Substitutions in an antibody Fv modelled against an Acinetobacter DUF3969 family protein

The target is a DUF3969 family protein from Acinetobacter: MNNLDLISKLEKIGQLPPERSQDVDDFPLEEFDQHLQSFELPITLEIAKRLIKLSPPSNTGCFGVEWAILHLIESLNVQQLQDLIAHSEQNEVVDLLSIRLKNYLKKNNGEA

The starting Fv, numbered sequentially along each chain, is: VH: DVQLQESGPSLVKPSQTLSLTCSVTGDLTRIYLWSWIRKFPGNRLEYMGYVDFTEERHYNPSLKSRISITRDTSKNQYYLDLNSVTTEDTATYYCANYTFDYWGQGTLVTVSA VL: DIVLTQSPATLSVTPGNSVSLSCRASQSVGKFLHWYQQKSHESPRLLIKAGKVAESGIPSRFSGSGSGTDFTLSINSVETEDFGMYFCQQGVQEPGTFGGGTKLEIK

Co-folded model of the target and the binder:
Amino acid sequence: MNNLDLISKLEKIGQLPPERSQDVDDFPLEEFDQHLQSFELPITLEIAKRLIKLSPPSNTGCFGVEWAILHLIESLNVQQLQDLIAHSEQNEVVDLLSIRLKNYLKKNNGEA
Amino acid sequence: DVQLQESGPSLVKPSQTLSLTCSVTGDLTRIYLWSWIRKFPGNRLEYMGYVDFTEERHYNPSLKSRISITRDTSKNQYYLDLNSVTTEDTATYYCANYTFDYWGQGTLVTVSA
Amino acid sequence: DIVLTQSPATLSVTPGNSVSLSCRASQSVGKFLHWYQQKSHESPRLLIKAGKVAESGIPSRFSGSGSGTDFTLSINSVETEDFGMYFCQQGVQEPGTFGGGTKLEIK
């Protein structure tokens, strides 16, 4: 199954629900996470734009599955990550990515 | 709701392997990612590691050579093995979910000759 | 490595008075700083997520503030059940690290 098939399957399942919401009970989290682990790296910016929308809302989580989304997106280069953050609606993964990229750039700019 | 219970020996001798089990009950327990944390005398907390849904291991680098975390999803159990223990491994061991909002009761393990 | 420094190490307070507990991060954690309470013989309990979002069932006397590197947990009118250990934890970098804790004790 290629990456385009995988992202389509995830979108059919839907956005990760907050772990404390009632929607978690019926959400196929194990299947969702298994699909995330099946991606071949690096992913494309187009797939990342689709993936990041599947994050739970800001200030929520989904049992750590949202970190699998984050790790896939972090296979992008810095310019792609900056573009993704600039054009994405706020959610938990965008919030995490933003601070992690800021810290990475601060560290590496100081080392150049 | 989720409930966690750690079990295993309370006393382990130096150089042996410390082996603990986390038994998880409640709704959606198979889909949670569970981790191990320990609290030393003096109240310092140390994250130890977890295993994800694909059986990939995520360990604290300070423990990586000695630690093994595994799971049996059919039993909803998560296992910690810590090899070659010393008295410095005396601690209360907890299982908790990946985001640390569900914790077990903890089990005190003393490493002593 | 992100190091979290909590101060003071011990805070003695008379019930009814208010206190503030400090957590400082060696590098920015944005909003991803969480506060835990651990009473004697109990497991840690999440109080405040994301610097300021109180968990369900947490008394309103608990509040969190700050972002980036400097965070504060405030307890307004401390009650006898509030005595125990308080830990901060960062959720930005794996492994997630904990502060050294603040012991809140009766004066």

Every structure and effect described here comes from computational prediction, and none has been measured.

Were the binder to take on light-chain K49Y, the predicted result would be essentially no change in binding. Lys49, a framework residue, only grazes target Glu19, Asn59, Thr60 and Gly61, whereas tyrosine rests against target Arg20. The added contact brings no evident benefit, and the starting design remains the baseline.

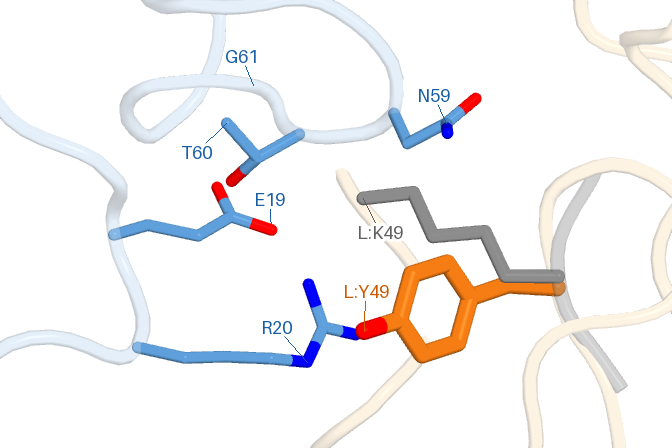
Light-chain K49Y is shown with target Glu19, Arg20 and Asn59 to Gly61, with the old side chain gray, the new one orange and target residues blue. In every panel, a dashed line is a polar contact in that particular model; the text goes by what most predictions agree on, which may be fewer bonds.

Heavy-chain Y98F + light-chain F32Y yields a binder that, compared to the baseline, is predicted to grip the target more firmly. In CDR-H3, Phe98 keeps the tyrosine's contacts with target Gly64 and Trp67 and adds Phe63, a nonpolar setting that plausibly suits a ring without a hydroxyl. In CDR-L1, Tyr32 gives up contact with target Asp95 and Ile99, stays against Glu92 and Leu96, and gains a hydrogen bond to Glu92. Either change could be responsible, and both enter the baseline.

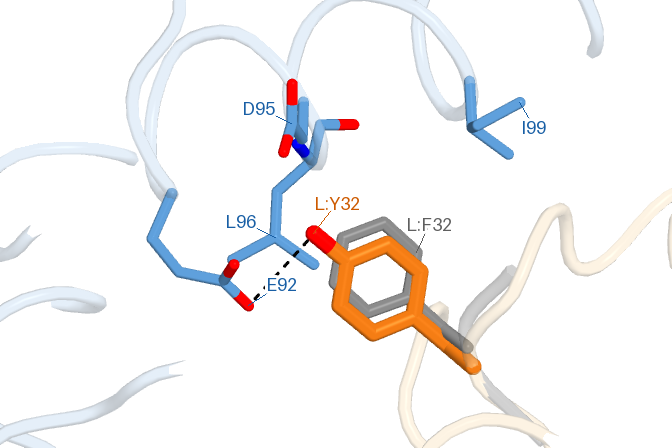
Light-chain F32Y is shown with target Glu92, Asp95, Leu96 and Ile99.

Relative to the baseline, light-chain Y32N makes the Fv a far poorer binder in the prediction. Asparagine hardly reaches target Glu92, Leu96 or Ile99, and the hydrogen bond to Glu92 disappears. Neighboring light-chain Lys31 also loses its hydrogen bond to target Asn59 and its salt bridge to Glu92, while heavy-chain Leu28 gains contact with target Phe63. The ring appears both to cover the target helix and to hold its neighbor in position, so Tyr32 stays.

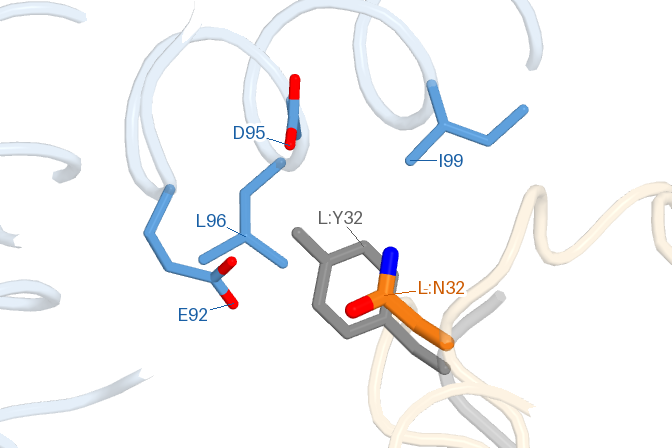
Light-chain Y32N is shown with target Glu92, Asp95, Leu96 and Ile99.

The mutant with heavy-chain T54Q + T99F and light-chain Y32N should, by calculation, bind far less tightly than the baseline. In the baseline, Thr54 of CDR-H2 lies against target Gln34 and Gln37, and Thr99 of CDR-H3 skims target Glu19. The mutant cannot be placed reliably on the target, so its contacts are unknown. Y32N is damaging enough alone to account for its rejection, which leaves the heavy-chain substitutions unjudged.

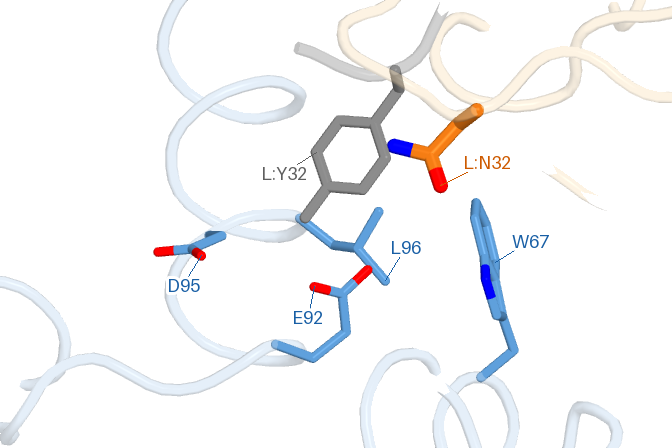
Light-chain Y32N is shown with target Trp67, Glu92, Asp95 and Leu96.

It seems that heavy-chain R30K + T54V + F98Y, when placed in the baseline, is unfavorable to predicted binding. In CDR-H1, Lys30 keeps the arginine's contact with target Phe63 but not its salt bridge to Asp25, despite having the same charge. Val54 touches target Gln37 but no longer Gln34. Tyr98 gains a hydrogen bond to target Trp67 and loses Phe63. Any of these losses could matter, and the baseline stands.

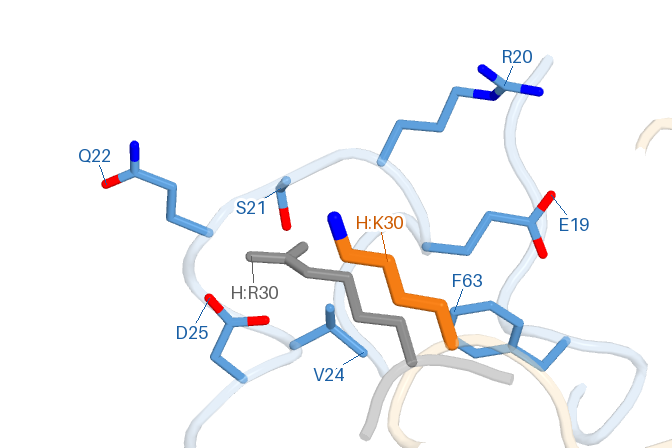
Heavy-chain R30K is shown with target Glu19 to Gln22, Val24, Asp25 and Phe63.

Were the binder to acquire heavy-chain T54D + light-chain E55Y, the expected result would be a loss of binding. Asp54 keeps contact with target Gln37, drops Gln34, and brings negative charge toward an already acidic helix. In CDR-L2, Glu55 forms a salt bridge with target Arg20, which the uncharged tyrosine only brushes. Both changes look electrostatically costly, though their shares cannot be separated, and neither is kept.

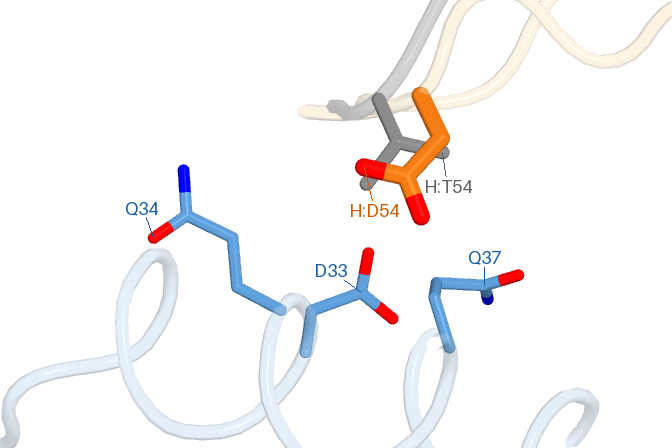
Heavy-chain T54D is shown with target Asp33, Gln34 and Gln37.

Heavy-chain I31V with light-chain Y32F + G51A yields a binder modelled to grip the target about as firmly as the baseline does. Val31 in CDR-H1 meets target Phe63 as isoleucine did, and position 51 in CDR-L2 makes no lasting contact with either residue. Phe32 loses the hydrogen bond but spreads across target Glu92, Asp95, Leu96 and Ile99. Elsewhere, heavy-chain Leu33 gains contact with target Phe63 and Gly64, and heavy-chain Thr99 hydrogen bonds to target Glu19. The baseline is retained, but the result suggests that the ring at light-chain position 32 matters more than its hydroxyl.

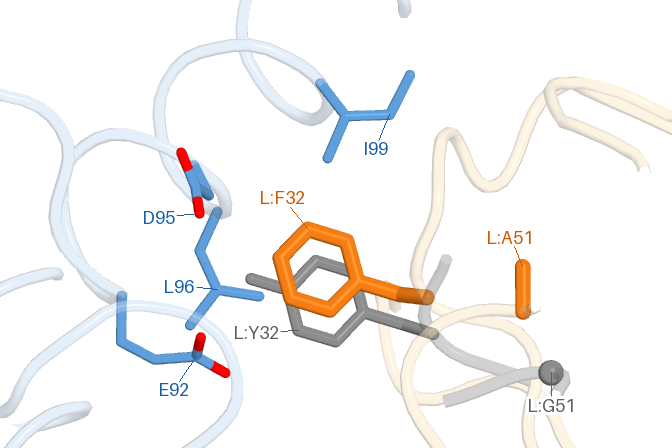
Light-chain Y32F + G51A is shown with target Glu92, Asp95, Leu96 and Ile99.

Relative to the baseline, heavy-chain R30M + Y32H + T99H gives a roughly equivalent binder in the prediction. Met30 preserves contact with target Phe63 but cannot pair with Asp25, and His32 in CDR-H1 loses the tyrosine's contact with target Leu29. Light-chain Lys31 also loses its salt bridge to target Glu92. A new hydrogen bond from His99 to target Glu66 may compensate. The baseline is unchanged, and the Arg30 salt bridge appears dispensable in this combination.

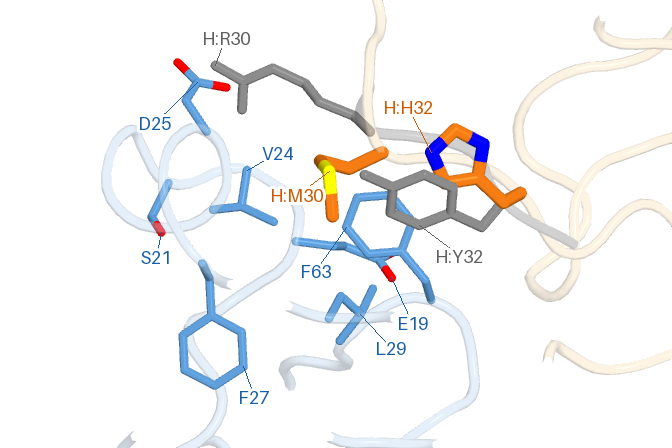
Heavy-chain R30M + Y32H is shown with target Glu19, Ser21, Val24, Asp25, Phe27, Leu29 and Phe63.

The heavy-chain D101S + light-chain Y32D mutant is expected to bind far less tightly than the baseline. No trustworthy arrangement of the complex emerges, so any explanation rests on the old contacts. Serine removes the charge with which Asp101 of CDR-H3 pairs with target Arg20. Aspartate at light-chain position 32 removes the ring and would put a carboxylate near target Glu92 and Asp95, where repulsion is likely. Both are discarded.

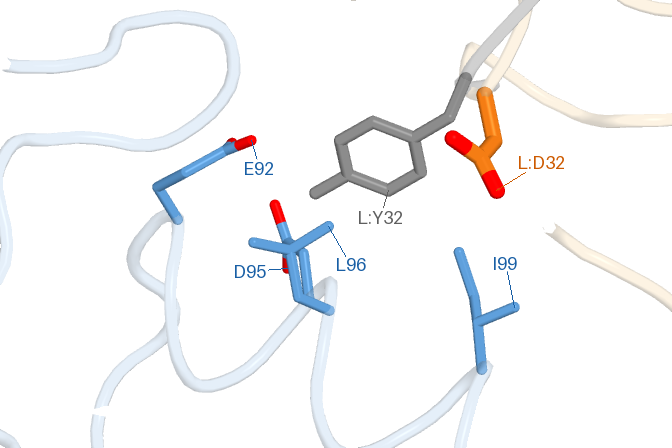
Light-chain Y32D is shown with target Glu92, Asp95, Leu96 and Ile99.

Heavy-chain D52S, when placed in the baseline, seems favorable to predicted binding. Asp52 in CDR-H2 sits near target Asp33, which is also negative, whereas serine makes no persistent contact with the target. Meanwhile heavy-chain Leu33 settles against target Gly64, and heavy-chain Glu56 against target Gln37. The likely cause is relief of repulsion, which shows how a substitution can help without making a contact of its own. Ser52 joins the baseline.

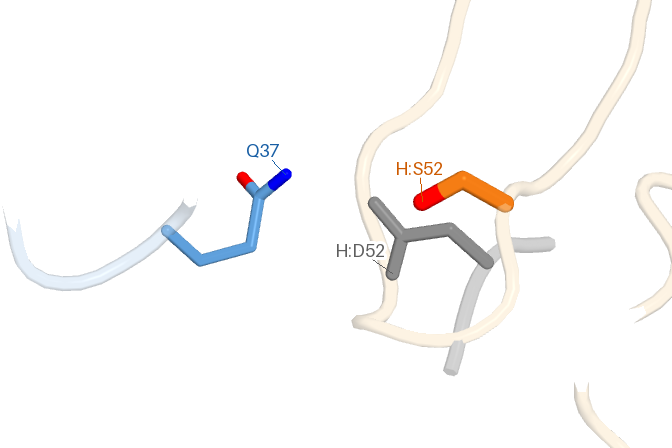
Heavy-chain D52S is shown with target Gln37.

Were the binder to take on heavy-chain F53E with light-chain Y32N + G91I, the predicted result would be a large loss of binding. The mutant's position on the target is too uncertain to interpret. Phe53 in CDR-H2 had rested on target Glu30 and Asp33, unpromising neighbors for a glutamate. Gly91 in CDR-L3 had lightly touched target Trp67 and Leu96, where isoleucine might not fit. Since Y32N is present, neither idea is tested cleanly, and the baseline holds.

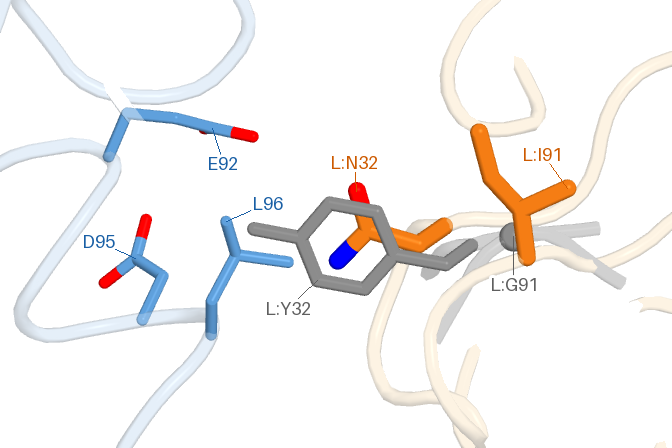
Light-chain Y32N + G91I is shown with target Glu92, Asp95 and Leu96.

Light-chain G30Y yields a binder that is computed to grip the target less firmly than the baseline. Gly30 in CDR-L1 only skims target Ile99, while tyrosine lies against both Asp95 and Ile99. These added contacts do not explain the decline. The loop may need glycine's small size or backbone freedom, and glycine is kept.

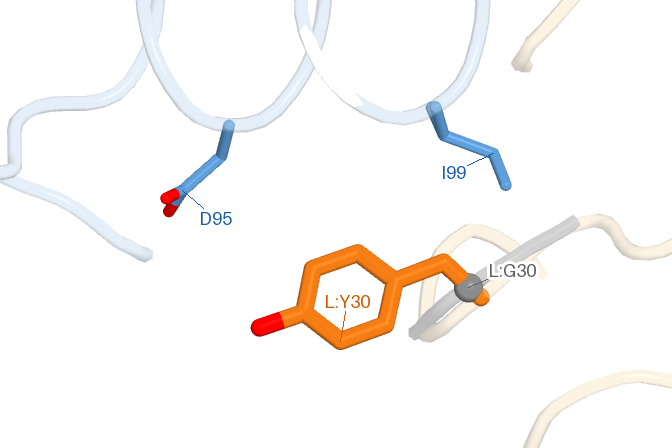
Light-chain G30Y is shown with target Asp95 and Ile99.

Relative to the baseline, light-chain Q27S + S28A + Y32P makes a much poorer binder in the model. Position 27 in CDR-L1 remains at the fringe of target Asn103, and Ala28 preserves the hydrogen bond to Asn103, which is made through the backbone. Proline, however, scarcely meets target Leu96 and gives up the tyrosine's contacts with Glu92 and Asp95. As with Y32N, light-chain Lys31 loses its salt bridge to target Glu92. Removal of the aromatic ring is the probable cause, and the mutant is set aside.

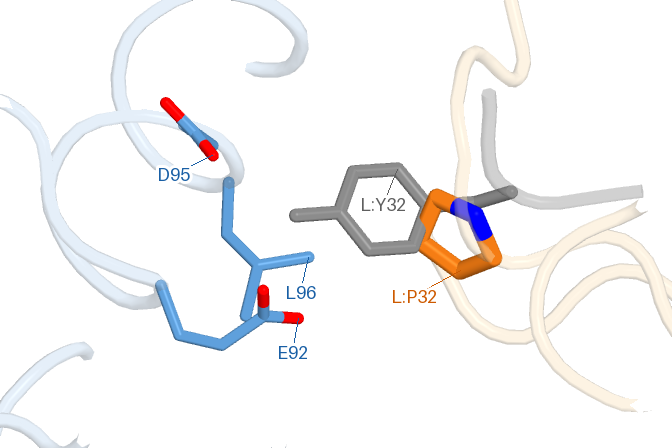
Light-chain Y32P is shown with target Glu92, Asp95 and Leu96.

The mutant with heavy-chain R30L + F53Y and light-chain E94D is predicted to bind less tightly than the baseline. Leu30 touches target Phe63, whereas Arg30 has no stable contact in this baseline. Tyr53 adds a hydrogen bond to target Glu30 but leaves Asp33. In CDR-L3, Asp94 keeps the glutamate's contact with target Trp67 and hydrogen bond to His71, yet loses the salt bridge to Arg100. Shorter reach is a plausible but unisolated cause, and none of the substitutions is adopted.

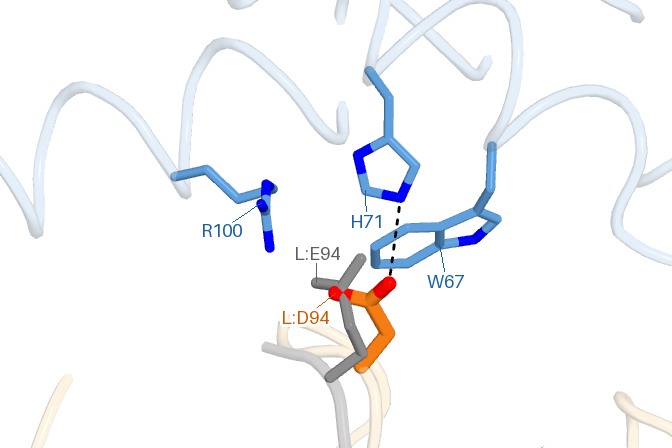
Light-chain E94D is shown with target Trp67, His71 and Arg100.

It seems that heavy-chain L33I + T54L + E56V, placed in the baseline, is favorable to computed binding. Ile33 in CDR-H1 meets target Gly64 as leucine did. Thr54 touches only target Asp33 in this baseline, but Leu54 extends across Glu30, Asp33 and Gln34. Val56 keeps the contact with target Gln37 while removing another negative charge from CDR-H2. Heavy-chain Tyr32 loses contact with target Phe63. Broader coverage of the acidic helix with less repulsion may explain the gain, and the substitutions enter the baseline together.

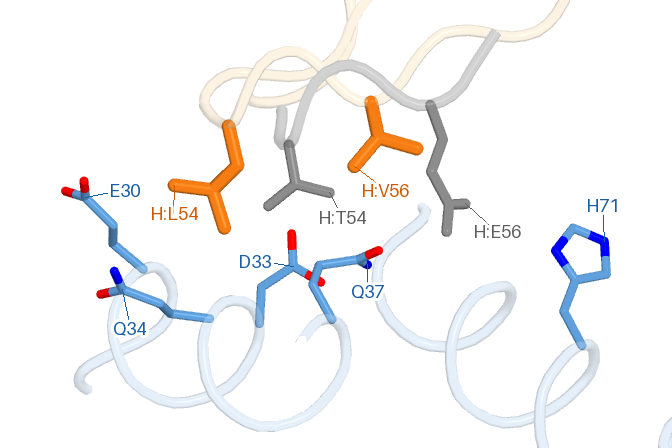
Heavy-chain T54L + E56V is shown with target Glu30, Asp33, Gln34, Gln37 and His71.

Were the binder to acquire heavy-chain T29K + T99S and light-chain Q93D, the expected result would be no real change in binding. Lys29 in CDR-H1 grazes target Phe63, as threonine did, and also Asp25. Ser99 turns a faint contact with target Glu19 into a hydrogen bond. Asp93 in CDR-L3 forms a salt bridge with target Arg100, which glutamine hardly touched. Heavy-chain Tyr32 and Phe98 both gain contact with target Phe63. The new polar bonds may only repay the cost of displacing water, and the baseline stays.

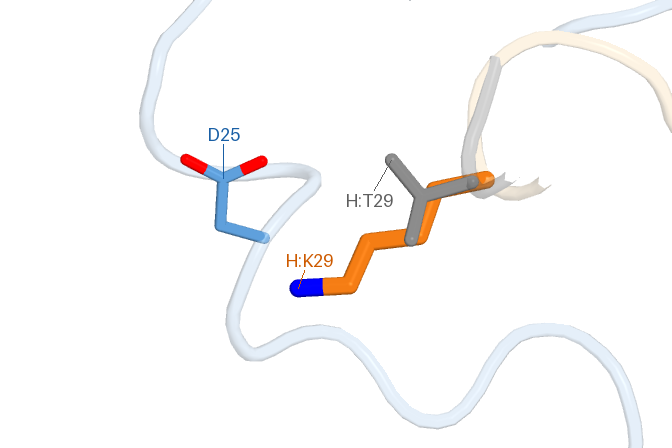
Heavy-chain T29K is shown with target Asp25.

Heavy-chain T29K alone yields a binder predicted to grip the target about as firmly as the baseline. The lysine again passes lightly by target Asp25 and Phe63 without forming a salt bridge, and heavy-chain Tyr32 again gains contact with Phe63. An opposite charge that is merely nearby appears to add little, so Thr29 is retained.

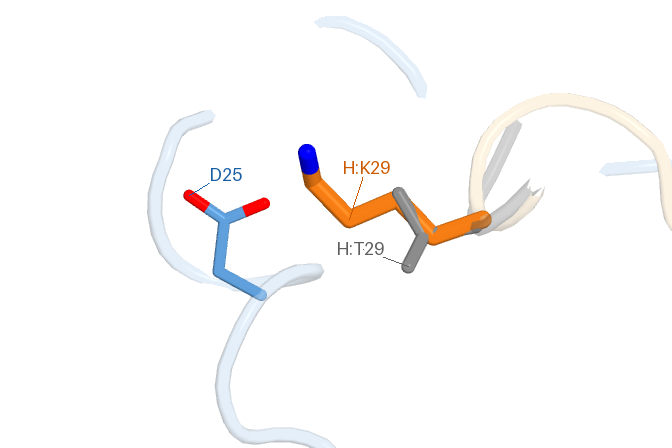
Heavy-chain T29K, as a single substitution, is shown with target Asp25.

Relative to the baseline, heavy-chain Y32L + light-chain S28T makes a poorer binder in the prediction. Heavy-chain Tyr32 lies against target Leu29, Asp33 and Val65 and hydrogen bonds to Asp33. Leucine keeps Leu29 and gains Phe63 but loses the rest, and heavy-chain Arg30 loses a hydrogen bond to the backbone of target Glu19. Light-chain Thr28 preserves the backbone bond to target Asn103. Suspicion thus falls on Y32L, although histidine was tolerated there in an earlier combination with less contact to lose. Neither substitution is kept.

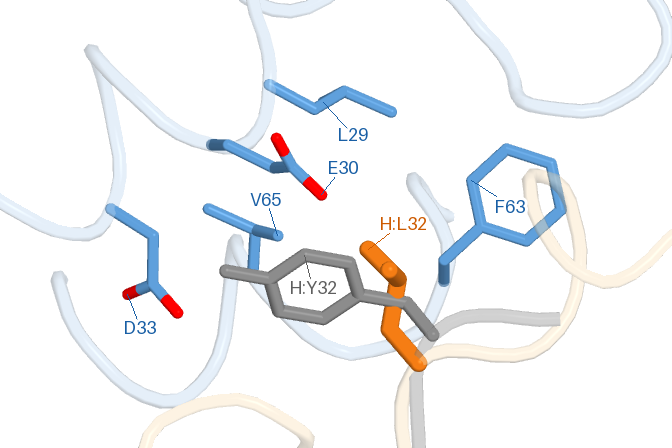
Heavy-chain Y32L is shown with target Leu29, Glu30, Asp33, Phe63 and Val65.

The best design, predicted to bind far better than the start and with a confidently modelled interface, carries heavy-chain L33I + D52S + T54L + E56V + Y98F and light-chain F32Y: VH: DVQLQESGPSLVKPSQTLSLTCSVTGDLTRIYIWSWIRKFPGNRLEYMGYVSFLEVRHYNPSLKSRISITRDTSKNQYYLDLNSVTTEDTATYYCANFTFDYWGQGTLVTVSA VL: DIVLTQSPATLSVTPGNSVSLSCRASQSVGKYLHWYQQKSHESPRLLIKAGKVAESGIPSRFSGSGSGTDFTLSINSVETEDFGMYFCQQGVQEPGTFGGGTKLEIK

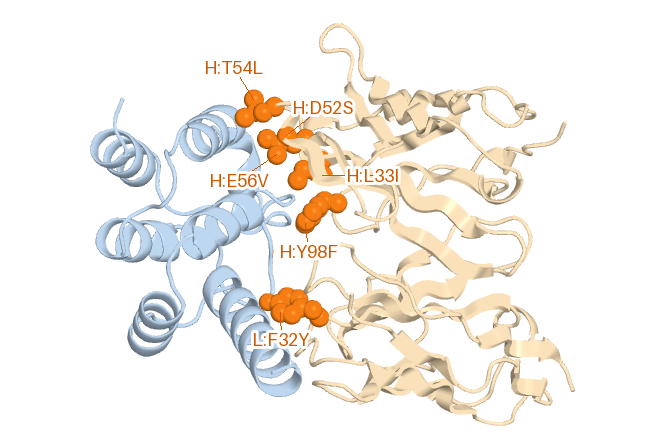
The final complex is shown with the target pale blue, the binder pale orange and the side chains that differ from the start as orange spheres.

The predictions most clearly favor an aromatic ring, tyrosine or phenylalanine, at light-chain position 32, over target Glu92, Leu96 and Ile99. Beside it, light-chain Lys31 pairs with target Glu92 and Asp95, and glycine is preferred to tyrosine at position 30. Facing the target helix from Glu30 to Gln37, they favor uncharged heavy-chain residues: Ser52, Phe53, Leu54 and Val56, with Tyr32 bonding to target Asp33. Nonpolar heavy-chain Ile33 and Phe98 cover the region of target Gly64 and Trp67.

Acidic side chains appear to belong opposite the target's arginines, with heavy-chain Asp101 and light-chain Glu55 at Arg20 and light-chain Glu94 at Arg100, although none was varied alone. The predictions argue against asparagine, aspartate or proline at light-chain position 32, against negative charge near target Asp33, and against assuming that an added contact will strengthen binding.